Substitutions in a minibinder directed at a VRR-NUC domain-containing protein

A tyrosine, one helical turn from a methionine and a tryptophan, is the most distinctive residue of the site considered here. The target is a VRR-NUC domain-containing protein from Bacteroidota, or possibly one domain of it, and the binder is a helical minibinder of 63 residues. All structures and outcomes below are computed predictions, and none comes from an experiment.

Target sequence: MGYEESKIQQACVMWFRYQYSPLAKLLIAVPNAGKRSTKVISTRNGYKTVCIGGKRAKDEGMVAGVSDLILLTPKKGYGCLCIEMKTEDGDQSKAQKEWQAASEKGGNKYVVVRNYDEFRSEIEDYLGKIDEKMPNFQ

Starting binder sequence: QDSSFEEFMKLMDSIQENGASKKSWKRLRKMYKEFAKNNDAAIAKVFKDIFKDILRKFKLKKQ

Modelled complex:
Amino acid sequence: MGYEESKIQQACVMWFRYQYSPLAKLLIAVPNAGKRSTKVISTRNGYKTVCIGGKRAKDEGMVAGVSDLILLTPKKGYGCLCIEMKTEDGDQSKAQKEWQAASEKGGNKYVVVRNYDEFRSEIEDYLGKIDEKMPNFQ
Amino acid sequence: QDSSFEEFMKLMDSIQENGASKKSWKRLRKMYKEFAKNNDAAIAKVFKDIFKDILRKFKLKKQ
């Protein structure tokens, strides 16, 4: 994730935690990309002493292309809302498109947002706008 | 980083529960200026929007 995408995501999360505070723990960031690891020494069914970060992470269930954020609240017939953050010029990778297809087939909603205003719109569409008479969401 | 955001959210919660005071407004304004000074424009915009929303809600609770 680039610097601009990271800052847009941080702004979006800050707004979400302010506006939908009772749900703050359900909007989760998914770390992507395995880290470079040292040399691999492994035994079958015994130990993985050291692995390249990508391989061990995949063996532990990491999946390439997962959206940057997942809101773990079922709504509108979907299981959850998956949110991919992109800059105005950014495109989804092949892994991201494949994961999008899998997530949608699995019954989830997937959106691509490029700025704070789009993020807010997608959240309000999914969860409904906050009534001014319900401050506990803050 | 984390402490600043947590402090902001705690101040927010206090204002929502107890209303704002002159002291709490000064503290919130100082935090807003610090965030705007040290953060990307996107973060500053969201913080500004949150700050304005708090000001509006506070005025509605002043009675």

Each candidate is made from, and compared with, the template, meaning the best design so far. Substitutions are always in the binder, and target residues are identified as such. The first template is the starting design, which cannot be placed reliably on the target.

(1) Once D40P+I43L+F47L is introduced, the binder is predicted to bind more weakly. Proline replaces an acidic loop residue, and two hydrophobic residues of helix 3 become leucine. Neither design has a dependable bound arrangement, so contacts cannot explain the decline. The template is unchanged.

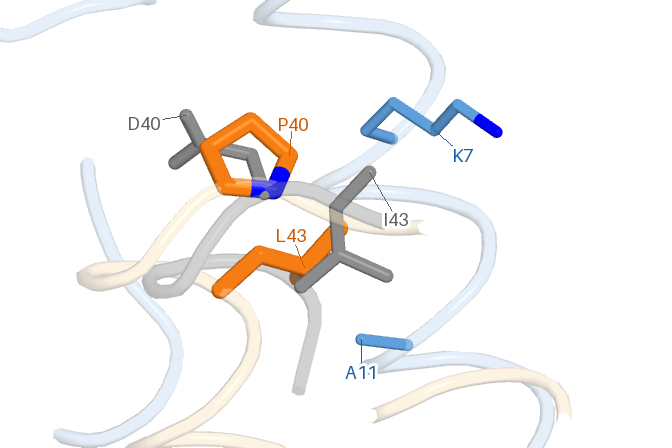
I43L and D40P near target K7 and A11, with the old binder laid onto the new pose; old side chains are gray, new ones orange and target residues blue. The close-ups each come from a single predicted structure, whose polar contacts are dashed; the text follows the consensus of the predictions, so the two can differ.

(2) For M31L+D40S+V46I, predicted binding shows essentially no change from the template. The substitutions in helix 2 (M31L) and helix 3 (V46I) preserve hydrophobic character, while D40S removes a charge from the loop. The binder's placement remains uncertain, and none of the three is kept.

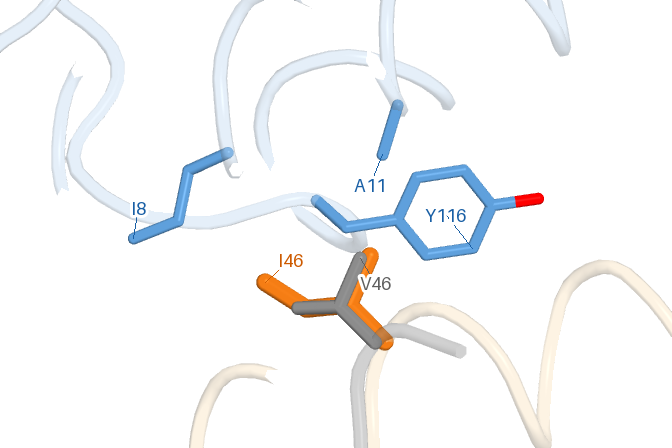
V46I near target I8, A11 and Y116, with the old binder laid onto the new pose.

(3) The predicted effect of F5H+D49N is to weaken the interaction with the target. Helix 1 exchanges a hydrophobic ring for a more polar one, and helix 3 loses a negative charge. With no trustworthy contacts before or after, the cause is unresolved, and the pair is dropped.

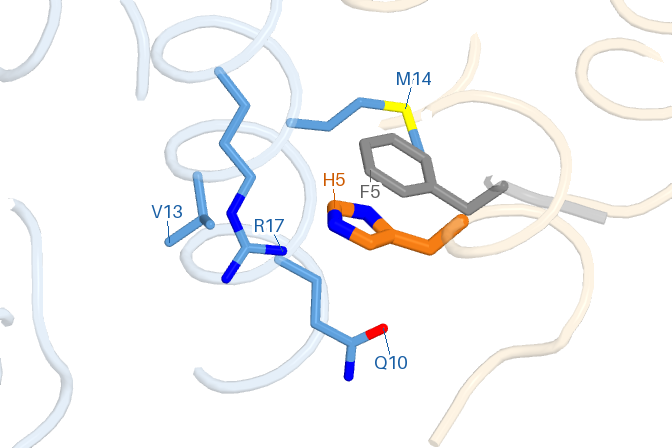
F5H beside target Q10, V13, M14 and R17.

(4) Modelled binding after A42F+I43T+I50R is worse than that of the template. Helix 3 gains an aromatic ring and trades two isoleucines for a polar and a charged residue. Losing those hydrophobic side chains may be costly, but there is no reliable complex in which to check this. The starting design is retained.

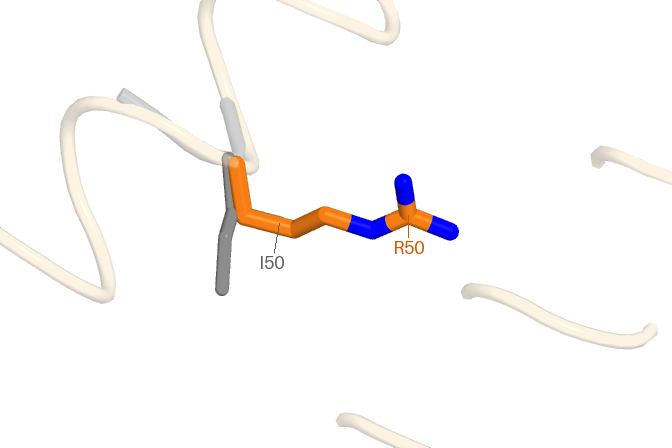
I50R, with the old binder laid onto the new pose and no target residue close enough to be drawn.

(5) With D49E+R56K in place, the binder is expected to bind neither more tightly nor more weakly. Both substitutions lie in helix 3 and conserve charge, which may be why they matter little. The binding mode is still undefined, and the template stands.

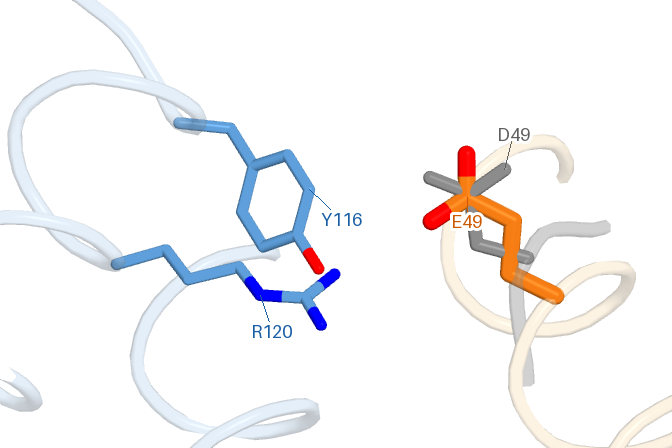
D49E beside target Y116 and R120.

(6) I43L+I50K registers as a regression from the template in predicted binding. Both positions are in helix 3, and neither design docks convincingly. As in candidate 4, a positive charge replaces I50, which may indicate a preference for a nonpolar residue there, although position 43 also changes both times. The pair is discarded.

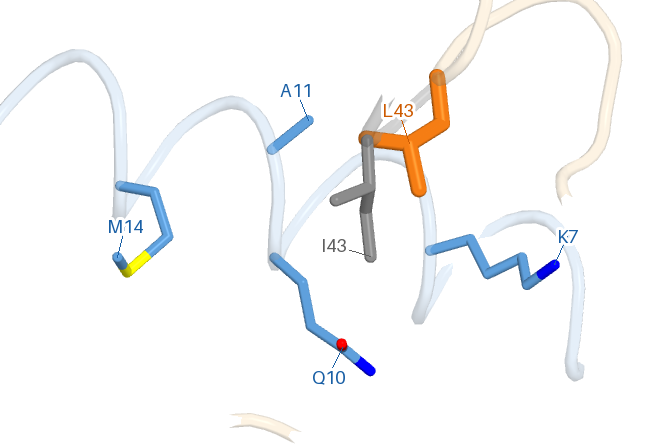
I43L beside target K7, Q10, A11 and M14.

(7) K45Y+I50F weakens the computed interaction with the target. Two aromatic rings enter helix 3, replacing a lysine and an isoleucine. Position 50 stays hydrophobic this time, so size or shape could matter, but K45Y could equally be responsible. No reliable contacts are available to decide, and the template stays.

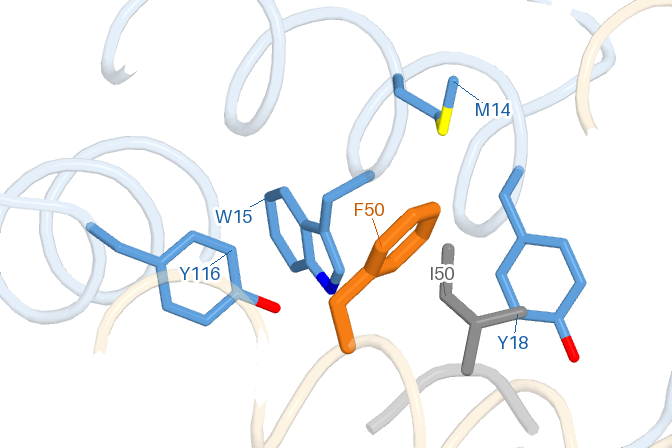
I50F beside target M14, W15, Y18 and Y116.

(8) Predicted binding after M12L+F35Y+A42E is better than that of the template, and the binder now takes up a well-defined position. L12 in helix 1 rests against target Y18, while Y35 in helix 2 only grazes target M14. E42 in helix 3 lies against target N115 and hydrogen-bonds to the backbone of target Y116. A hydrophobic contact and a directional polar contact at separate points plausibly help to orient the binder, although their contributions are not separated. This candidate becomes the template.

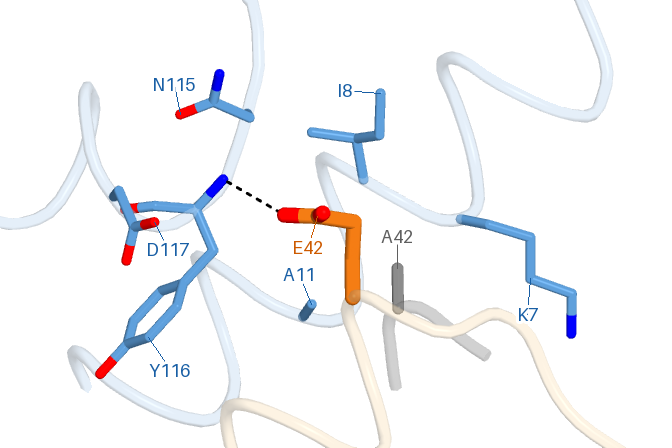
A42E among target K7, I8, A11, N115, Y116 and D117.

(9) Once G19Y+I54V is introduced, predicted binding is neither tighter nor weaker, although the binder shifts on the target. Loop residue G19 brushes target N136, F137 and Q138, whereas the tyrosine replacing it finds no lasting partner. In helix 3, V54 meets target Y18 as I54 does, suggesting that the smaller side chain suffices. Neither substitution is carried forward.

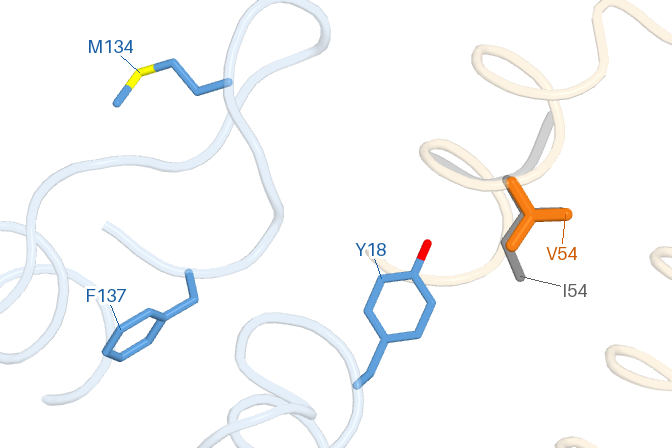
I54V beside target Y18, M134 and F137.

(10) For L12W+E42K+K45P, the prediction is a regression from the template. In the template, L12 contacts target Y18, E42 bonds to the backbone of target Y116, and K45 lies along that tyrosine and forms a salt bridge with target D117. The candidate can no longer be placed with confidence. Tryptophan may be too large, lysine cannot accept a hydrogen bond as glutamate does, and proline may distort helix 3. Any of these could account for the loss, and the set is rejected.

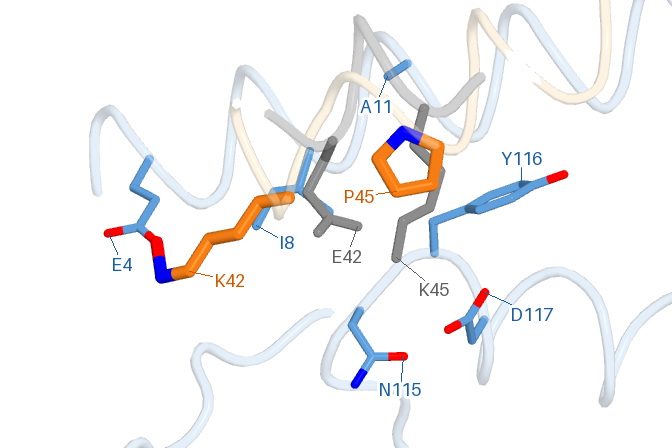
E42K and K45P among target E4, I8, A11, N115, Y116 and D117.

(11) I43Q+I54V leaves the modelled strength of the interaction about where it is. Q43 keeps the contact that isoleucine makes with target A11, and V54 retains target Y18 while adding target F137. Position 43 thus appears to tolerate a polar side chain in this arrangement, and valine again seems adequate at 54. The template is unchanged.

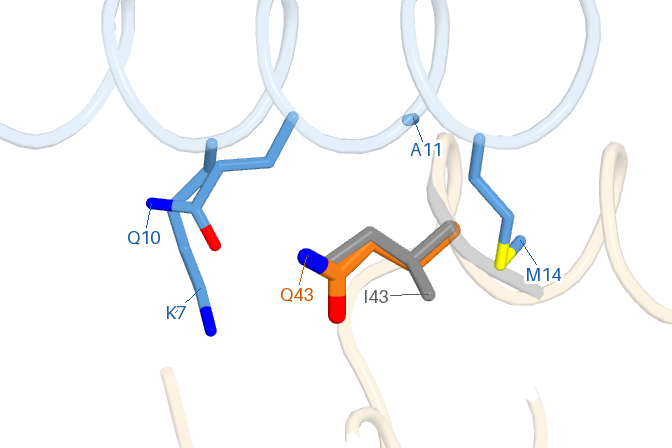
I43Q beside target K7, Q10, A11 and M14.

(12) Binding after K45F+V46L is predicted to be worse than that of the template. V46 sits among target A11, M14, W15 and Y116, while K45 contacts target Y116 and pairs with target D117; after substitution, no dependable arrangement remains. Leucine may fit poorly in the space occupied by a β-branched residue, and phenylalanine adds rigid bulk where a flexible charged chain lies. The two effects cannot be separated, and neither substitution is kept.

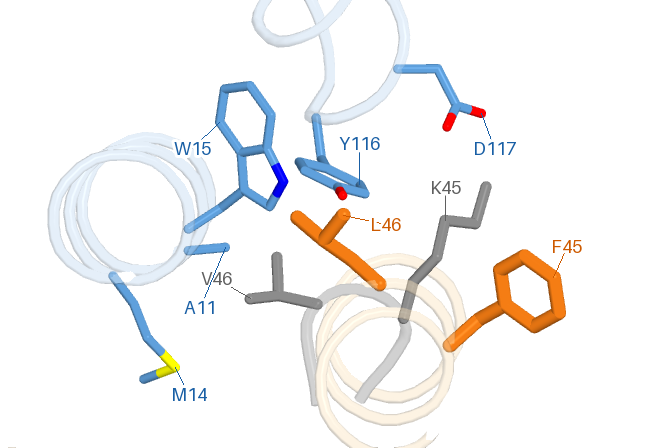
V46L and K45F near target A11, M14, W15, Y116 and D117, with the candidate laid onto the earlier design's pose.

(13) With K57R+K61L introduced, the binder is expected to hold the target about as well as before. K57 in helix 3 leans on target F137, whereas arginine makes only glancing contact with target Y18, Q19, E132 and M134. Loop position 61 has no persistent partner as either lysine or leucine. Both positions seem peripheral here, and the template stands.

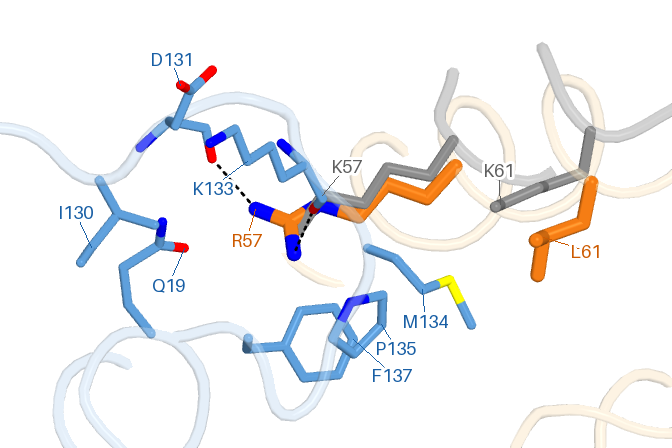
K57R and K61L with target Q19, I130, D131, K133, M134, P135 and F137.

(14) A44I+D53N registers as a large improvement on the template in predicted binding. Both positions are in helix 3, but 44 makes no steady contact with the target before or after. D53 lies against target Y18 and hydrogen-bonds to it; N53 keeps the packing and bonds to that residue's backbone instead. An amide can donate a hydrogen bond to a backbone carbonyl, which a carboxylate cannot, so this may underlie the gain, although an indirect effect of I44 is not excluded. The binder also shifts: D2 now meets target Y3, M9 meets target Q10, and F5 moves from target M14 to target K7. Meanwhile I43 leaves target A11, and V46 leaves target W15. Both substitutions enter the template.

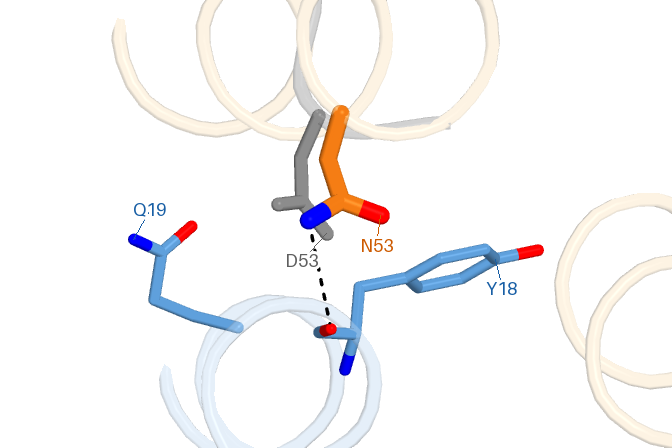
D53N near target Y18 and Q19, with the old binder laid onto the new pose.

(15) D2N+E42D+K57R has little effect on the predicted strength of the interaction. Loop residue D2 packs against and hydrogen-bonds to target Y3 and forms a salt bridge with target K7, all of which N2 gives up. The shorter D42 loses target I8 but preserves the contacts with target N115 and Y116, including the backbone hydrogen bond. R57 keeps the lysine's bond to the backbone of target Y18, but not that to target S21. The lost contacts appear dispensable, and the template is retained.

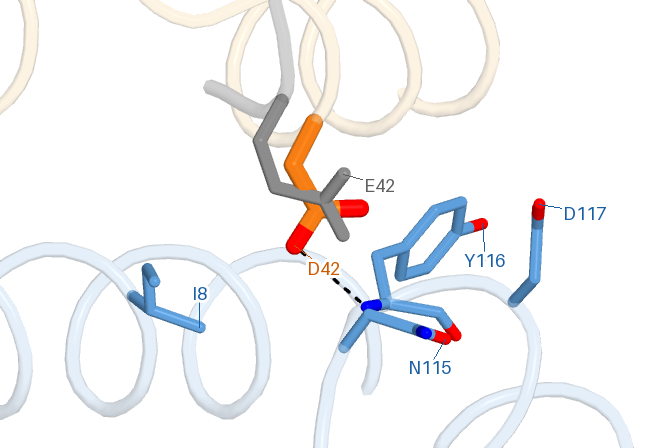
E42D beside target I8, N115, Y116 and D117.

(16) Computed binding after I43L+V46I is better than that of the template. The partners are unchanged: target K7 and I8 for position 43, and target A11 and Y116 for position 46. Elsewhere, D13 gains a salt bridge with target R17, and K57 loses its bond to the backbone of target Y18. Closer packing is a plausible cause, since I46 adds a carbon while keeping valine's β-branch. Each substitution appears without benefit in earlier combinations (candidates 1, 2 and 6), so their value may depend on context. The pair is carried forward.

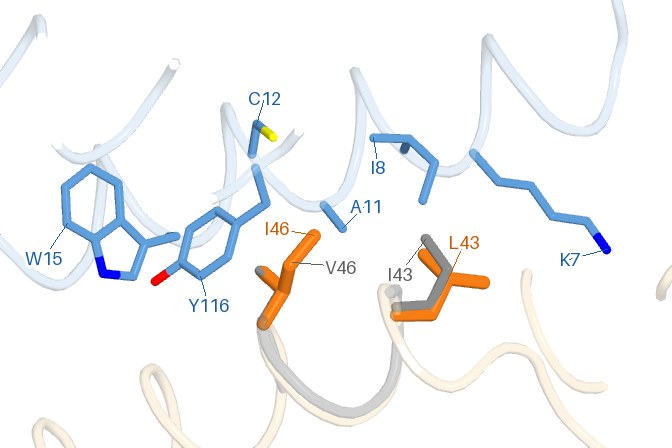
V46I and I43L among target K7, I8, A11, C12, W15 and Y116.

(17) Once D13Q+Q16L+K45E is introduced, the binder is predicted to be neither tighter nor weaker. In helix 1, Q13 replaces the salt bridge to target R17 with a hydrogen bond and loses target M14. L16 keeps its packing on target R17 and Y18 and its backbone bond to the latter, but loses the glutamine's bond to the backbone of target R17. E45 still lies along target Y116, but now faces target D117 with a like charge. Elsewhere, R56 pairs with target E132, D40 is no longer close to the similarly charged target E4, and K57 releases target S21. Gains and losses may cancel, and the template stays.

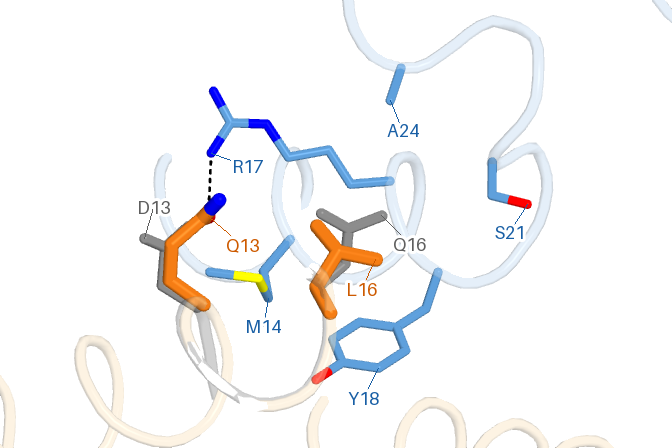
Q16L and D13Q with target M14, R17, Y18, S21 and A24.

(18) For L43H+N53T, predicted binding falls below that of the template. H43 touches target K7 and I8 as leucine does, but with a more polar ring. T53 still rests on target Y18, yet hydrogen-bonds to target Q19 in place of the tyrosine's backbone. The decline comes despite relief of the like-charge approach between D40 and target E4. Loss of the backbone bond would fit candidate 14, though histidine may contribute too. Neither substitution is adopted.

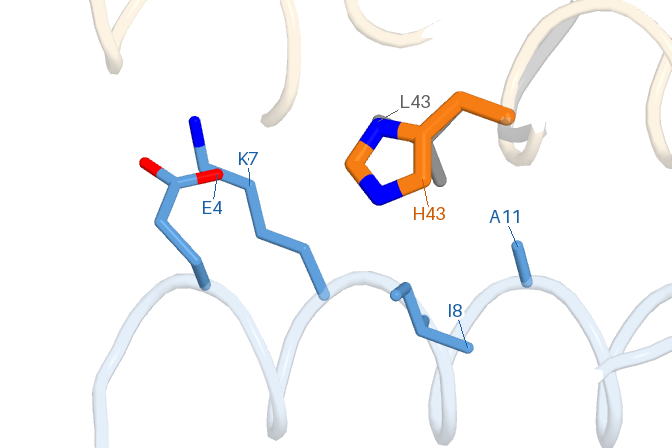
L43H beside target E4, K7, I8 and A11.

The best design overall is candidate 16, which carries M12L+F35Y+A42E+I43L+A44I+V46I+D53N. It is predicted to bind far better than the starting design, and its interface is modelled with confidence.

Final binder sequence: QDSSFEEFMKLLDSIQENGASKKSWKRLRKMYKEYAKNNDAELIKIFKDIFKNILRKFKLKKQ

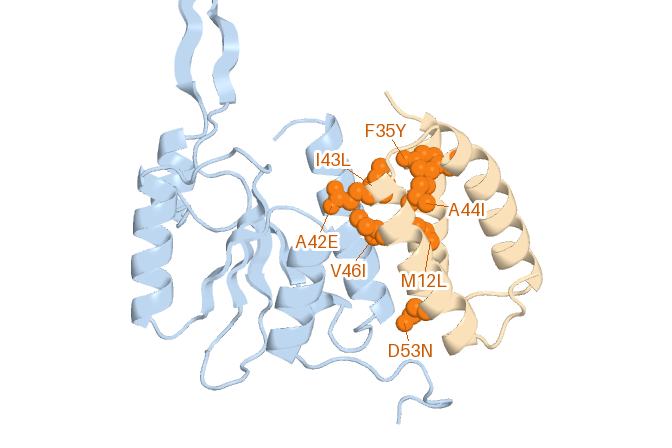
The whole final complex, with the target in pale blue, the binder in pale orange and side chains that differ from the start as orange spheres.

The predictions favor a binder whose helices 1 and 3 surround target Y18 and cover the neighboring nonpolar surface. Aliphatic L12, I15, I50 and I54 gather around that tyrosine, with valine tolerated at 54, and I50 also reaches target M14 and W15. Further along, L43 meets target K7 and I8, F47 meets target A11, and β-branched I46 lies against target A11 and Y116. F5 and M9 extend the packing over target K7, Q10 and M14.

The favored polar residues bond to the target's backbone: asparagine at 53 for target Y18, and glutamate or aspartate at 42 for target Y116. Both arrive alongside other substitutions, so their individual importance is inferred. Salt bridges join D2, D13, K45 and D49 to target K7, R17, D117 and R120, respectively, although each of the first three is lost in some candidate without a net predicted penalty.

The predictions disfavor combinations that put a positive charge or an aromatic ring at 50, proline or an aromatic ring at 45, lysine at 42, leucine at 46 or threonine at 53. None of these is tested alone, but together they argue for preserving helix 3, keeping its aliphatic side chains matched in shape to the target, and retaining the hydrogen bonds to the target's backbone.